Coproporphyrinogen III oxidase from Fusobacterium is the target, represented here by a sequence that may be a single domain of the protein: MLIHCFKILGEKNEIYIEDNIILYIRETLKWIDTYNDEKLLQLNKGINYYGITYLDAKGIIHLKKILLGWKKLFQKAPSYFRLTGLFCFNINKREKIPYLKQELLSQLDSLINLCETAIKQNKIIYHGGI

Its site comprises an N-terminal strand (Met1, Leu2, Ile3), a largely hydrophobic patch (Leu86 to Phe89), a polar group (Asp19, Asn20, Glu95) and loop residues including Glu14, Tyr50 and Ile130. The starting design is a 74-residue minibinder: SGTLYARARYDEATGSITAKVSDRPSEVRPNPLATITVDARGRVTVENLDPRVDRAELDRLIDRLRLVVENANQ

Modelled complex:
Amino acid sequence: MLIHCFKILGEKNEIYIEDNIILYIRETLKWIDTYNDEKLLQLNKGINYYGITYLDAKGIIHLKKILLGWKKLFQKAPSYFRLTGLFCFNINKREKIPYLKQELLSQLDSLINLCETAIKQNKIIYHGGI
Amino acid sequence: SGTLYARARYDEATGSITAKVSDRPSEVRPNPLATITVDARGRVTVENLDPRVDRAELDRLIDRLRLVVENANQ
Repeated sequence: MLIHCFKILGEKNEIYIEDNIILYIRETLKWIDTYNDEKLLQLNKGINYYGITYLDAKGIIHLKKILLGWKKLFQKAPSYFRLTGLFCFNINKREKIPYLKQELLSQLDSLINLCETAIKQNKIIYHGGI
Repeated sequence: SGTLYARARYDEATGSITAKVSDRPSEVRPNPLATITVDARGRVTVENLDPRVDRAELDRLIDRLRLVVENANQ
């Protein structure tokens, strides 16, 4: 499966989020001011889908607020649901990706918890795209 | 056998994706289980494939990478 990885810069521990979850919320992630470089010199918007993104304290707070909003919405979902994914040209339809609600919420919670830890430590979050 | 994970690099100049395959959802590995390249036209190359890799999981990953490239080239 394709995944996005997140970690606090300088630490070895990574969490992952499945690509289909990132794709589903991607438009809201474009609201976050981010950086293309570790030294926070090249300003960007949102995550680099195919590359590396760095978030400072302001970006991490913004990311956490967005993720909490999505968590509240997904908590209202049935226990099993499908997310609309990428367009499949061979069948002229978008994919429908099955999820157990608890598995999707667990991934959101792992990233929310990482954000909380990074805010408390005043550290940078590293994002590795697919 | 088991789930295969990939982290990819997109080359904007060529429209191609190169992915390093792993059996773990960790960042960069020094010895990937395979290297997959999907060019802008959807042509697939697999290099240095570890013979222990589950063929069905590899094919699913390749299909996913093709789909990503097709959507990127819209």

The binder's first strand pairs with the target's N-terminal strand, while its helix presents Arg64 to the polar group and Leu67, Glu70 and Asn71 to the hydrophobic patch. All structures and binding effects are computed from models, not measured. Each trial mutates the running best, initially the starting design.

Trial 1 combines A8Y in the first strand with N71F in the helix, and predicted binding is greatly reduced. Previously, Ala8 rests against target Ile130, and Asn71 contacts target Leu86 and hydrogen-bonds to the Phe87 backbone. The variant cannot be placed reliably. Tyrosine may crowd the interface, and a phenylalanine side chain cannot form that hydrogen bond, but the two effects are not separable.

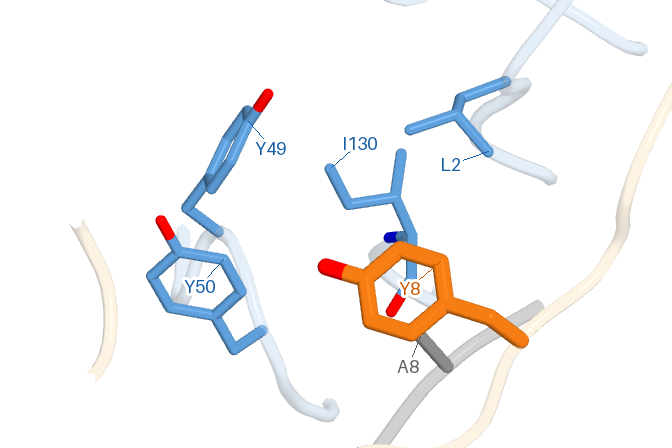
A8Y near target Leu2, Tyr49, Tyr50 and Ile130, with the old side chain gray, the new one orange and target residues blue. In every panel, a dashed line is a polar contact in that particular model; the text goes by what most predictions agree on, which may be fewer bonds.

The helix mutations of trial 2, L61S and N71D, are predicted to be strongly deleterious. No dependable pose emerges. Serine probably gives up the hydrophobic contact of Leu61 with target Met1, and aspartate, unlike asparagine, has no side-chain donor to offer a backbone carbonyl.

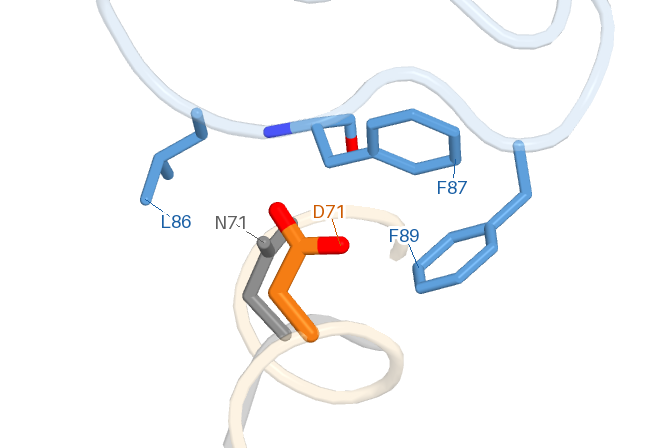
N71D laid onto the earlier pose, beside target Leu86, Phe87 and Phe89.

In trial 3, with A13K, S22A, L61M and N71H, the modelled interaction gets much stronger. His71 preserves the Leu86 contact and the hydrogen bond to the target's Phe87 backbone, and now also lies against Phe87 and Phe89. A ring that can hydrogen-bond plausibly suits this mixture of aromatic side chains and accessible backbone. Met61 still meets target Met1, while Lys13 in a loop and Ala22 in the second strand make no consistent contact. Although no single mutation can be credited, all four pass into the new running best.

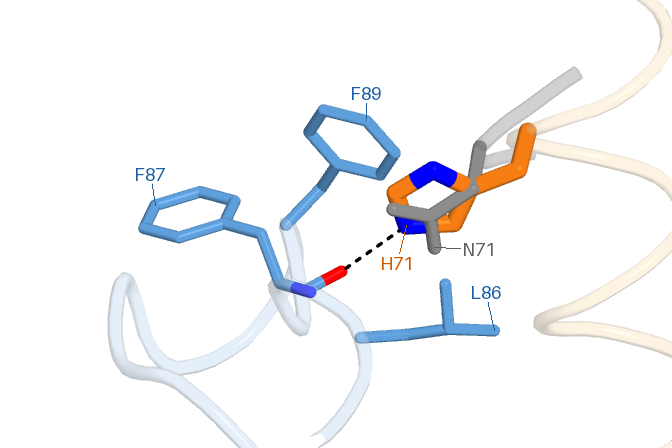
N71H with target Leu86, Phe87 and Phe89.

Trial 4 places R7N and R9M in the first strand and is predicted to weaken binding. Arg7 lies against target Ile3 and Cys5, whereas Asn7 keeps Cys5 and hydrogen-bonds to the backbones of Ile3 and Gly129. Position 9 only grazes target Ile130 in either form. The new bonds may not repay the loss of arginine's long side chain or of positive charge.

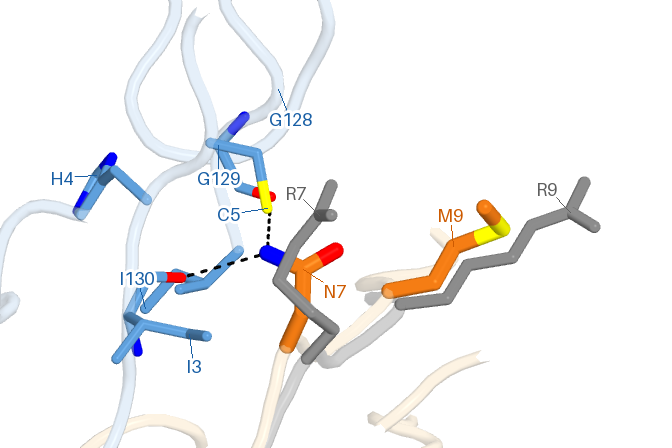
R7N and R9M with target Ile3 to Cys5 and Gly128 to Ile130.

Trial 5, comprising A6K in the strand and R64K, L67A and A72L in the helix, is predicted to impair binding. Lys64 retains the salt bridges to target Asp19 and Glu95, and Lys6 and Leu72 add contacts with target Leu2 and Tyr49, respectively. However, the shorter Ala67 no longer reaches Glu95, binder His71 loses its hold on Phe87, and binder Met61 leaves Met1. Together these changes suggest a less well seated helix.

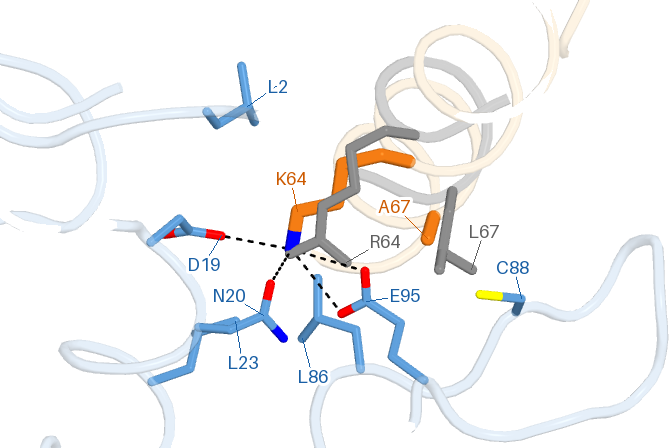
R64K and L67A amid target Leu2, Asp19, Asn20, Leu86, Cys88 and Glu95.

With L4Y, P25L, R64K and E70H in trial 6, predicted binding is sharply reduced. In the running best, Leu4 pairs with the backbone of target Met1, loop residue Pro25 meets target Ile3 and Tyr16, Arg64 engages the polar group, and Glu70 touches target Phe89. The variant has no trustworthy pose, so which of these contacts gives way is unknown.

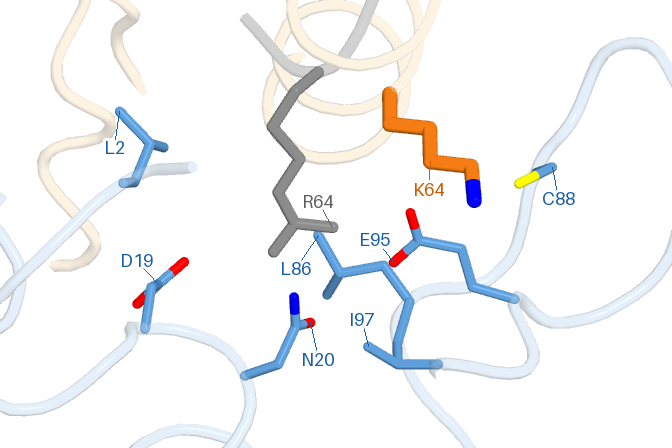
R64K superimposed on the earlier pose, near target Asp19, Asn20, Leu86 and Glu95.

Trial 7 introduces Y5V, A6G, L65F and Q74I, and the modelled interaction gets weaker. Gly6 maintains the strand pairing, but Val5 loses tyrosine's contact with target Met1, and Phe65 only skims target Leu2, against which Leu65 sits closely. The terminal Ile74 gains contacts with target Arg26, Tyr49 and Leu86. Looser packing around the target's N-terminus may outweigh that gain, and glycine's flexibility may add to the cost.

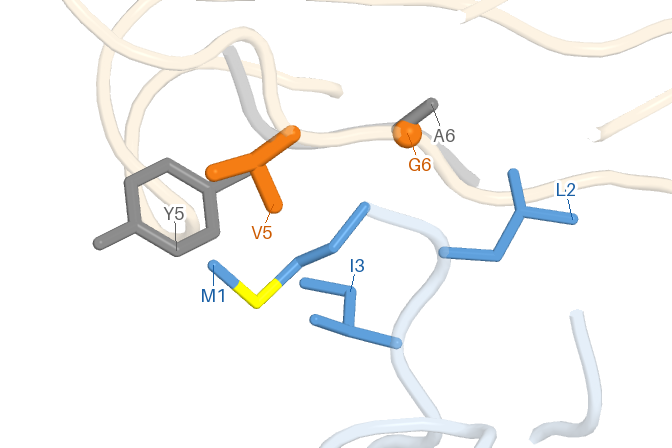
A6G and Y5V alongside target Met1, Leu2 and Ile3.

The loop mutations E27A and N48G, in trial 8, are predicted to improve binding. Neither position contacts the target consistently before or after, but binder Arg29 gains a salt bridge with target Glu14. Glu27 lies near Glu14 in the starting design, so removing its negative charge may favor this pairing, while glycine may relax its own loop. Both explanations are inferences. The two mutations join the running best.

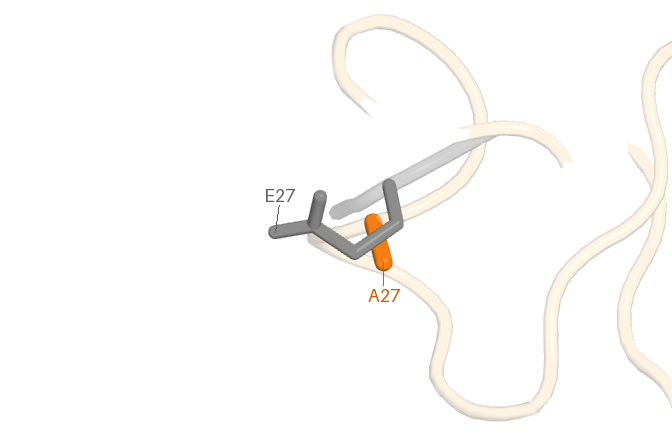
E27A, with no target residue near enough to be drawn.

Trial 9 tests S1Q and P30S, which are predicted to be neutral. Both occupy binder loops and lack a persistent target contact in either form, which is consistent with their tolerance of change. Neither is carried forward.

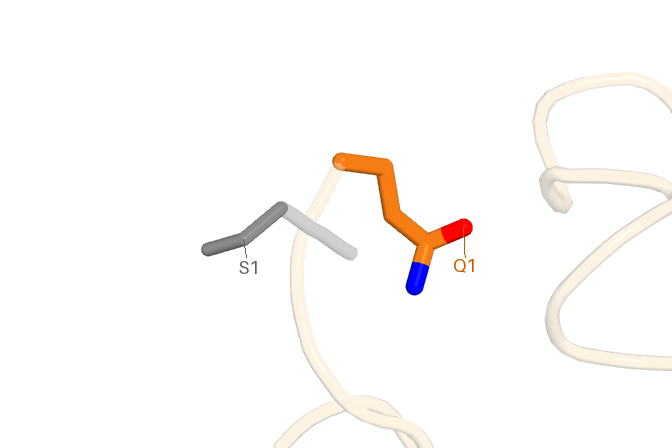
S1Q, with the old binder laid onto the new pose and no target residue within drawing range.

In trial 10, the first-strand mutations R9Q and Y10L are predicted to weaken binding greatly. Tyr10 spans target Tyr50 and Ile130, whereas Leu10 reaches only Tyr50. Gln9 gives up arginine's glancing contacts with target Tyr126, Gly128 and Gly129, and binder Arg29 loses its salt bridge. The region around the target's C-terminus may therefore prefer a broad aromatic ring, a nearby positive charge, or both.

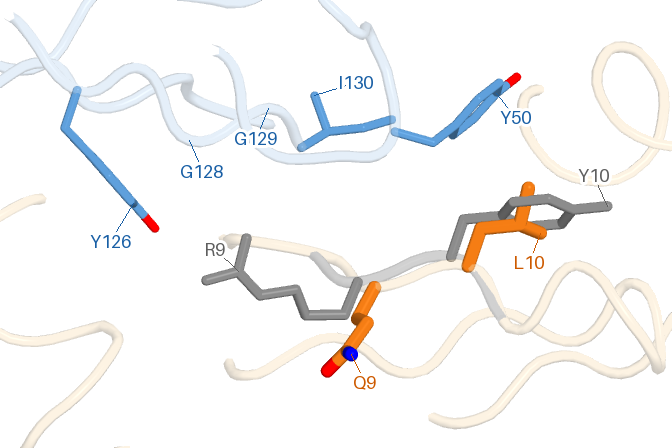
Y10L and R9Q with target Tyr50, Tyr126 and Gly128 to Ile130.

After A6M and V28L in trial 11, predicted binding is essentially unchanged. Met6 keeps the backbone hydrogen bonds to target Met1 and Ile3 and adds contact with Leu2, while loop residue 28 loses a faint contact with Ile3. Binder Arg7 replaces Arg29 as the partner of Glu14, and binder Ala8 and Met61 draw away from Ile130 and Met1. Gains and losses appear to cancel, and the running best stands.

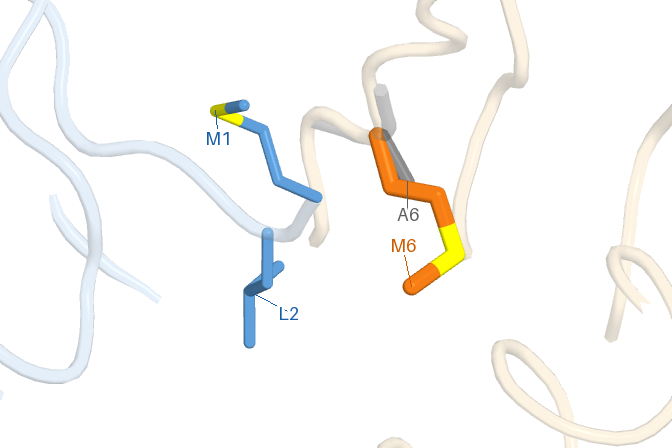
A6M beside target Met1 and Leu2.

Trial 12 pairs L4F with Q74V and is predicted to be deleterious. The contacts at these positions do not explain why, since Phe4 still pairs with target Met1 and Val74 still touches target Phe89. The cost may be indirect: among other shifts, binder Arg64 loses its hydrogen bond to Asn20 and binder Met61 parts from Met1.

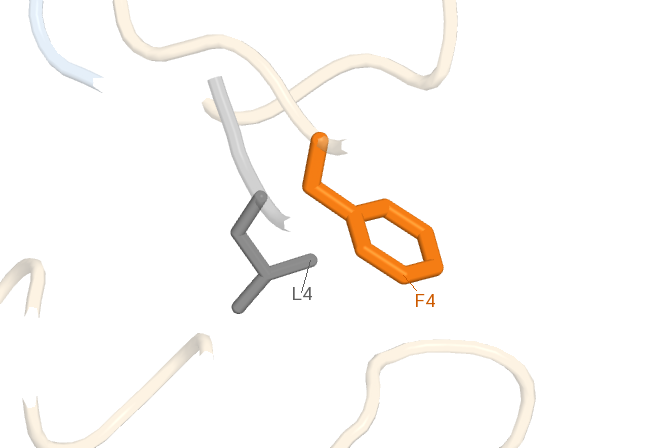
L4F, shown without target residues because none is close enough.

R7W and H71M, in trial 13, are predicted to impair binding severely. The variant adopts no convincing pose. Methionine offers neither the ring nor the hydrogen-bond donor that His71 presents to the patch around target Phe87, and tryptophan may fit poorly where Arg7 lies along target Ile3. Either mutation could be responsible.

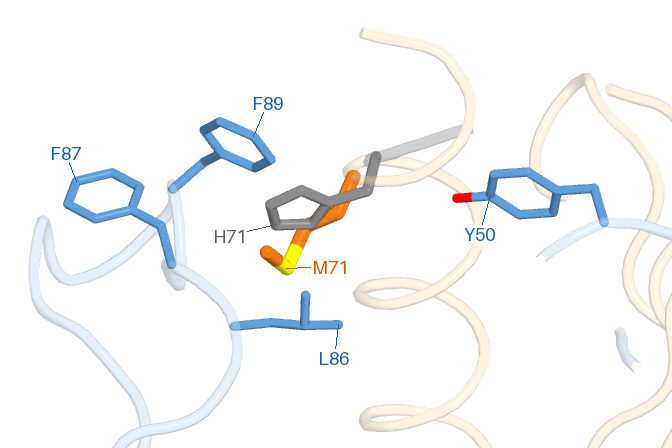
H71M laid onto the earlier pose, with target Tyr50, Leu86, Phe87 and Phe89.

Trial 14 brings P25F and R64H, and the modelled interaction gets weaker. Phe25 extends the loop's contact from target Tyr16 to Ile3, Glu18 and Gln107. His64, however, exchanges the salt bridges with target Asp19 and Glu95 for hydrogen bonds and no longer reaches Asn20 or Leu86. A shorter, mostly uncharged side chain probably serves these acidic residues less well.

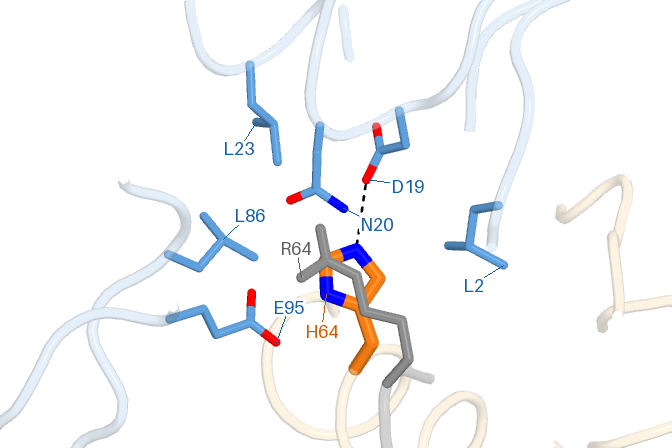
R64H among target Leu2, Asp19, Asn20, Leu23, Leu86 and Glu95.

For L4A, L65M, L67F and E70D in trial 15, predicted binding is greatly reduced. Ala4 preserves the backbone pairing, but the helix loses contact along its face. Met65 only brushes target Leu2, Phe67 keeps target Leu86 but not Cys88 or Glu95, and the shorter Asp70 falls away from target Phe89. The pattern suggests that side-chain shape and reach matter here as well as hydrophobicity.

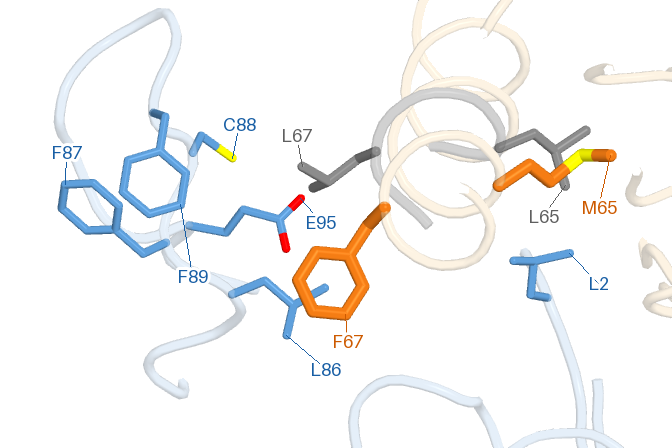
L67F and L65M with target Leu2, Leu86 to Phe89 and Glu95.

Trial 16 combines Y5D, P25V, R29E and L65F and is predicted to be highly deleterious. The original residues contact target Met1, Tyr16, Glu14 and Leu2, respectively, and their replacements cannot be positioned with confidence. Asp5 would set a charge beside a hydrophobic side chain, and Glu29 would turn a salt bridge into repulsion, though the other mutations may also contribute.

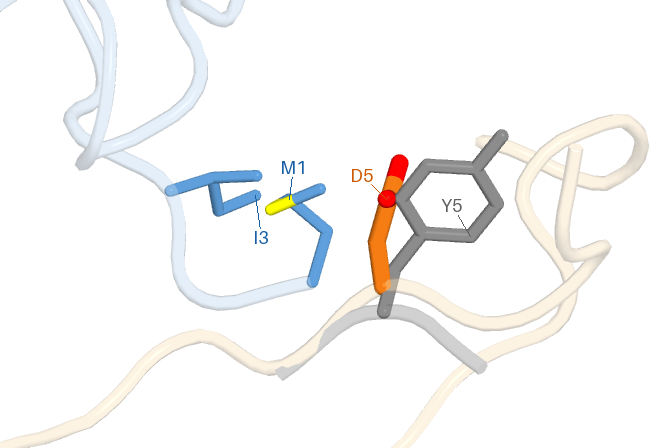
Y5D next to target Met1 and Ile3.

In trial 17, Y5F and E70S are predicted to weaken binding. Phe5 retains the contact with target Met1, but Ser70 scarcely reaches target Phe89, and binder Arg29 loses its bridge to Glu14. As with Asp70, a shorter side chain may cover Phe89 inadequately, although a role for the tyrosine hydroxyl cannot be excluded.

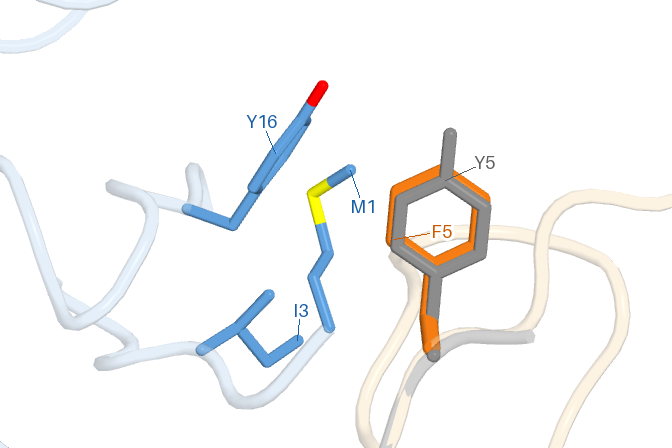
Y5F with target Met1, Ile3 and Tyr16.

The best design overall is that of trial 8, which carries A13K, S22A, E27A, N48G, L61M and N71H. Its interface is modelled with confidence, and its predicted binding is much improved over the start. Its sequence is: SGTLYARARYDEKTGSITAKVADRPSAVRPNPLATITVDARGRVTVEGLDPRVDRAELDRMIDRLRLVVEHANQ

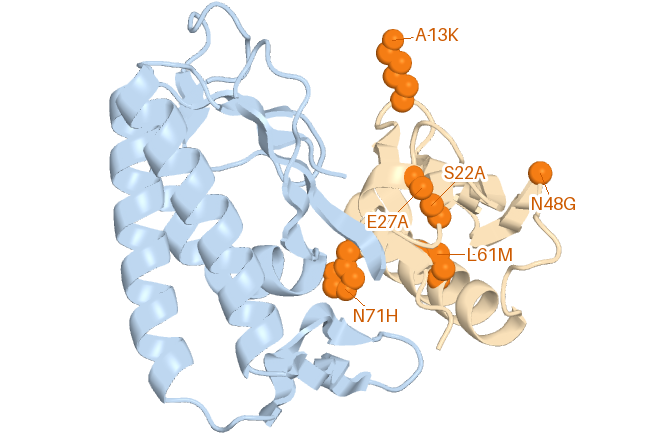
The final complex, with the target pale blue, the binder pale orange and side chains that differ from the start as orange spheres.

Because every trial changes several residues, preferences at individual positions remain inferences. The predictions favor a binder strand that pairs with target Met1 and Ile3 through the backbone of positions 4 and 6, with tyrosine at 5 over Met1, arginines at 7 and 9, a small residue at 8, and tyrosine at 10 spanning target Tyr50 and Ile130. On the helix they favor a hydrophobic residue at 61, arginine at 64 for target Asp19 and Glu95, leucines at 65 and 67, a side chain at 70 long enough to reach target Phe89, and histidine at 71 for both ring contact and hydrogen bonding at target Phe87. Near target Glu14, they favor an uncharged residue at 27 and arginine at 29. They disfavor acidic residues facing Glu14 or the hydrophobic surfaces, shortened side chains on the helix face, larger aromatic replacements at closely fitted positions, and the loss of a hydrogen-bond donor at 71.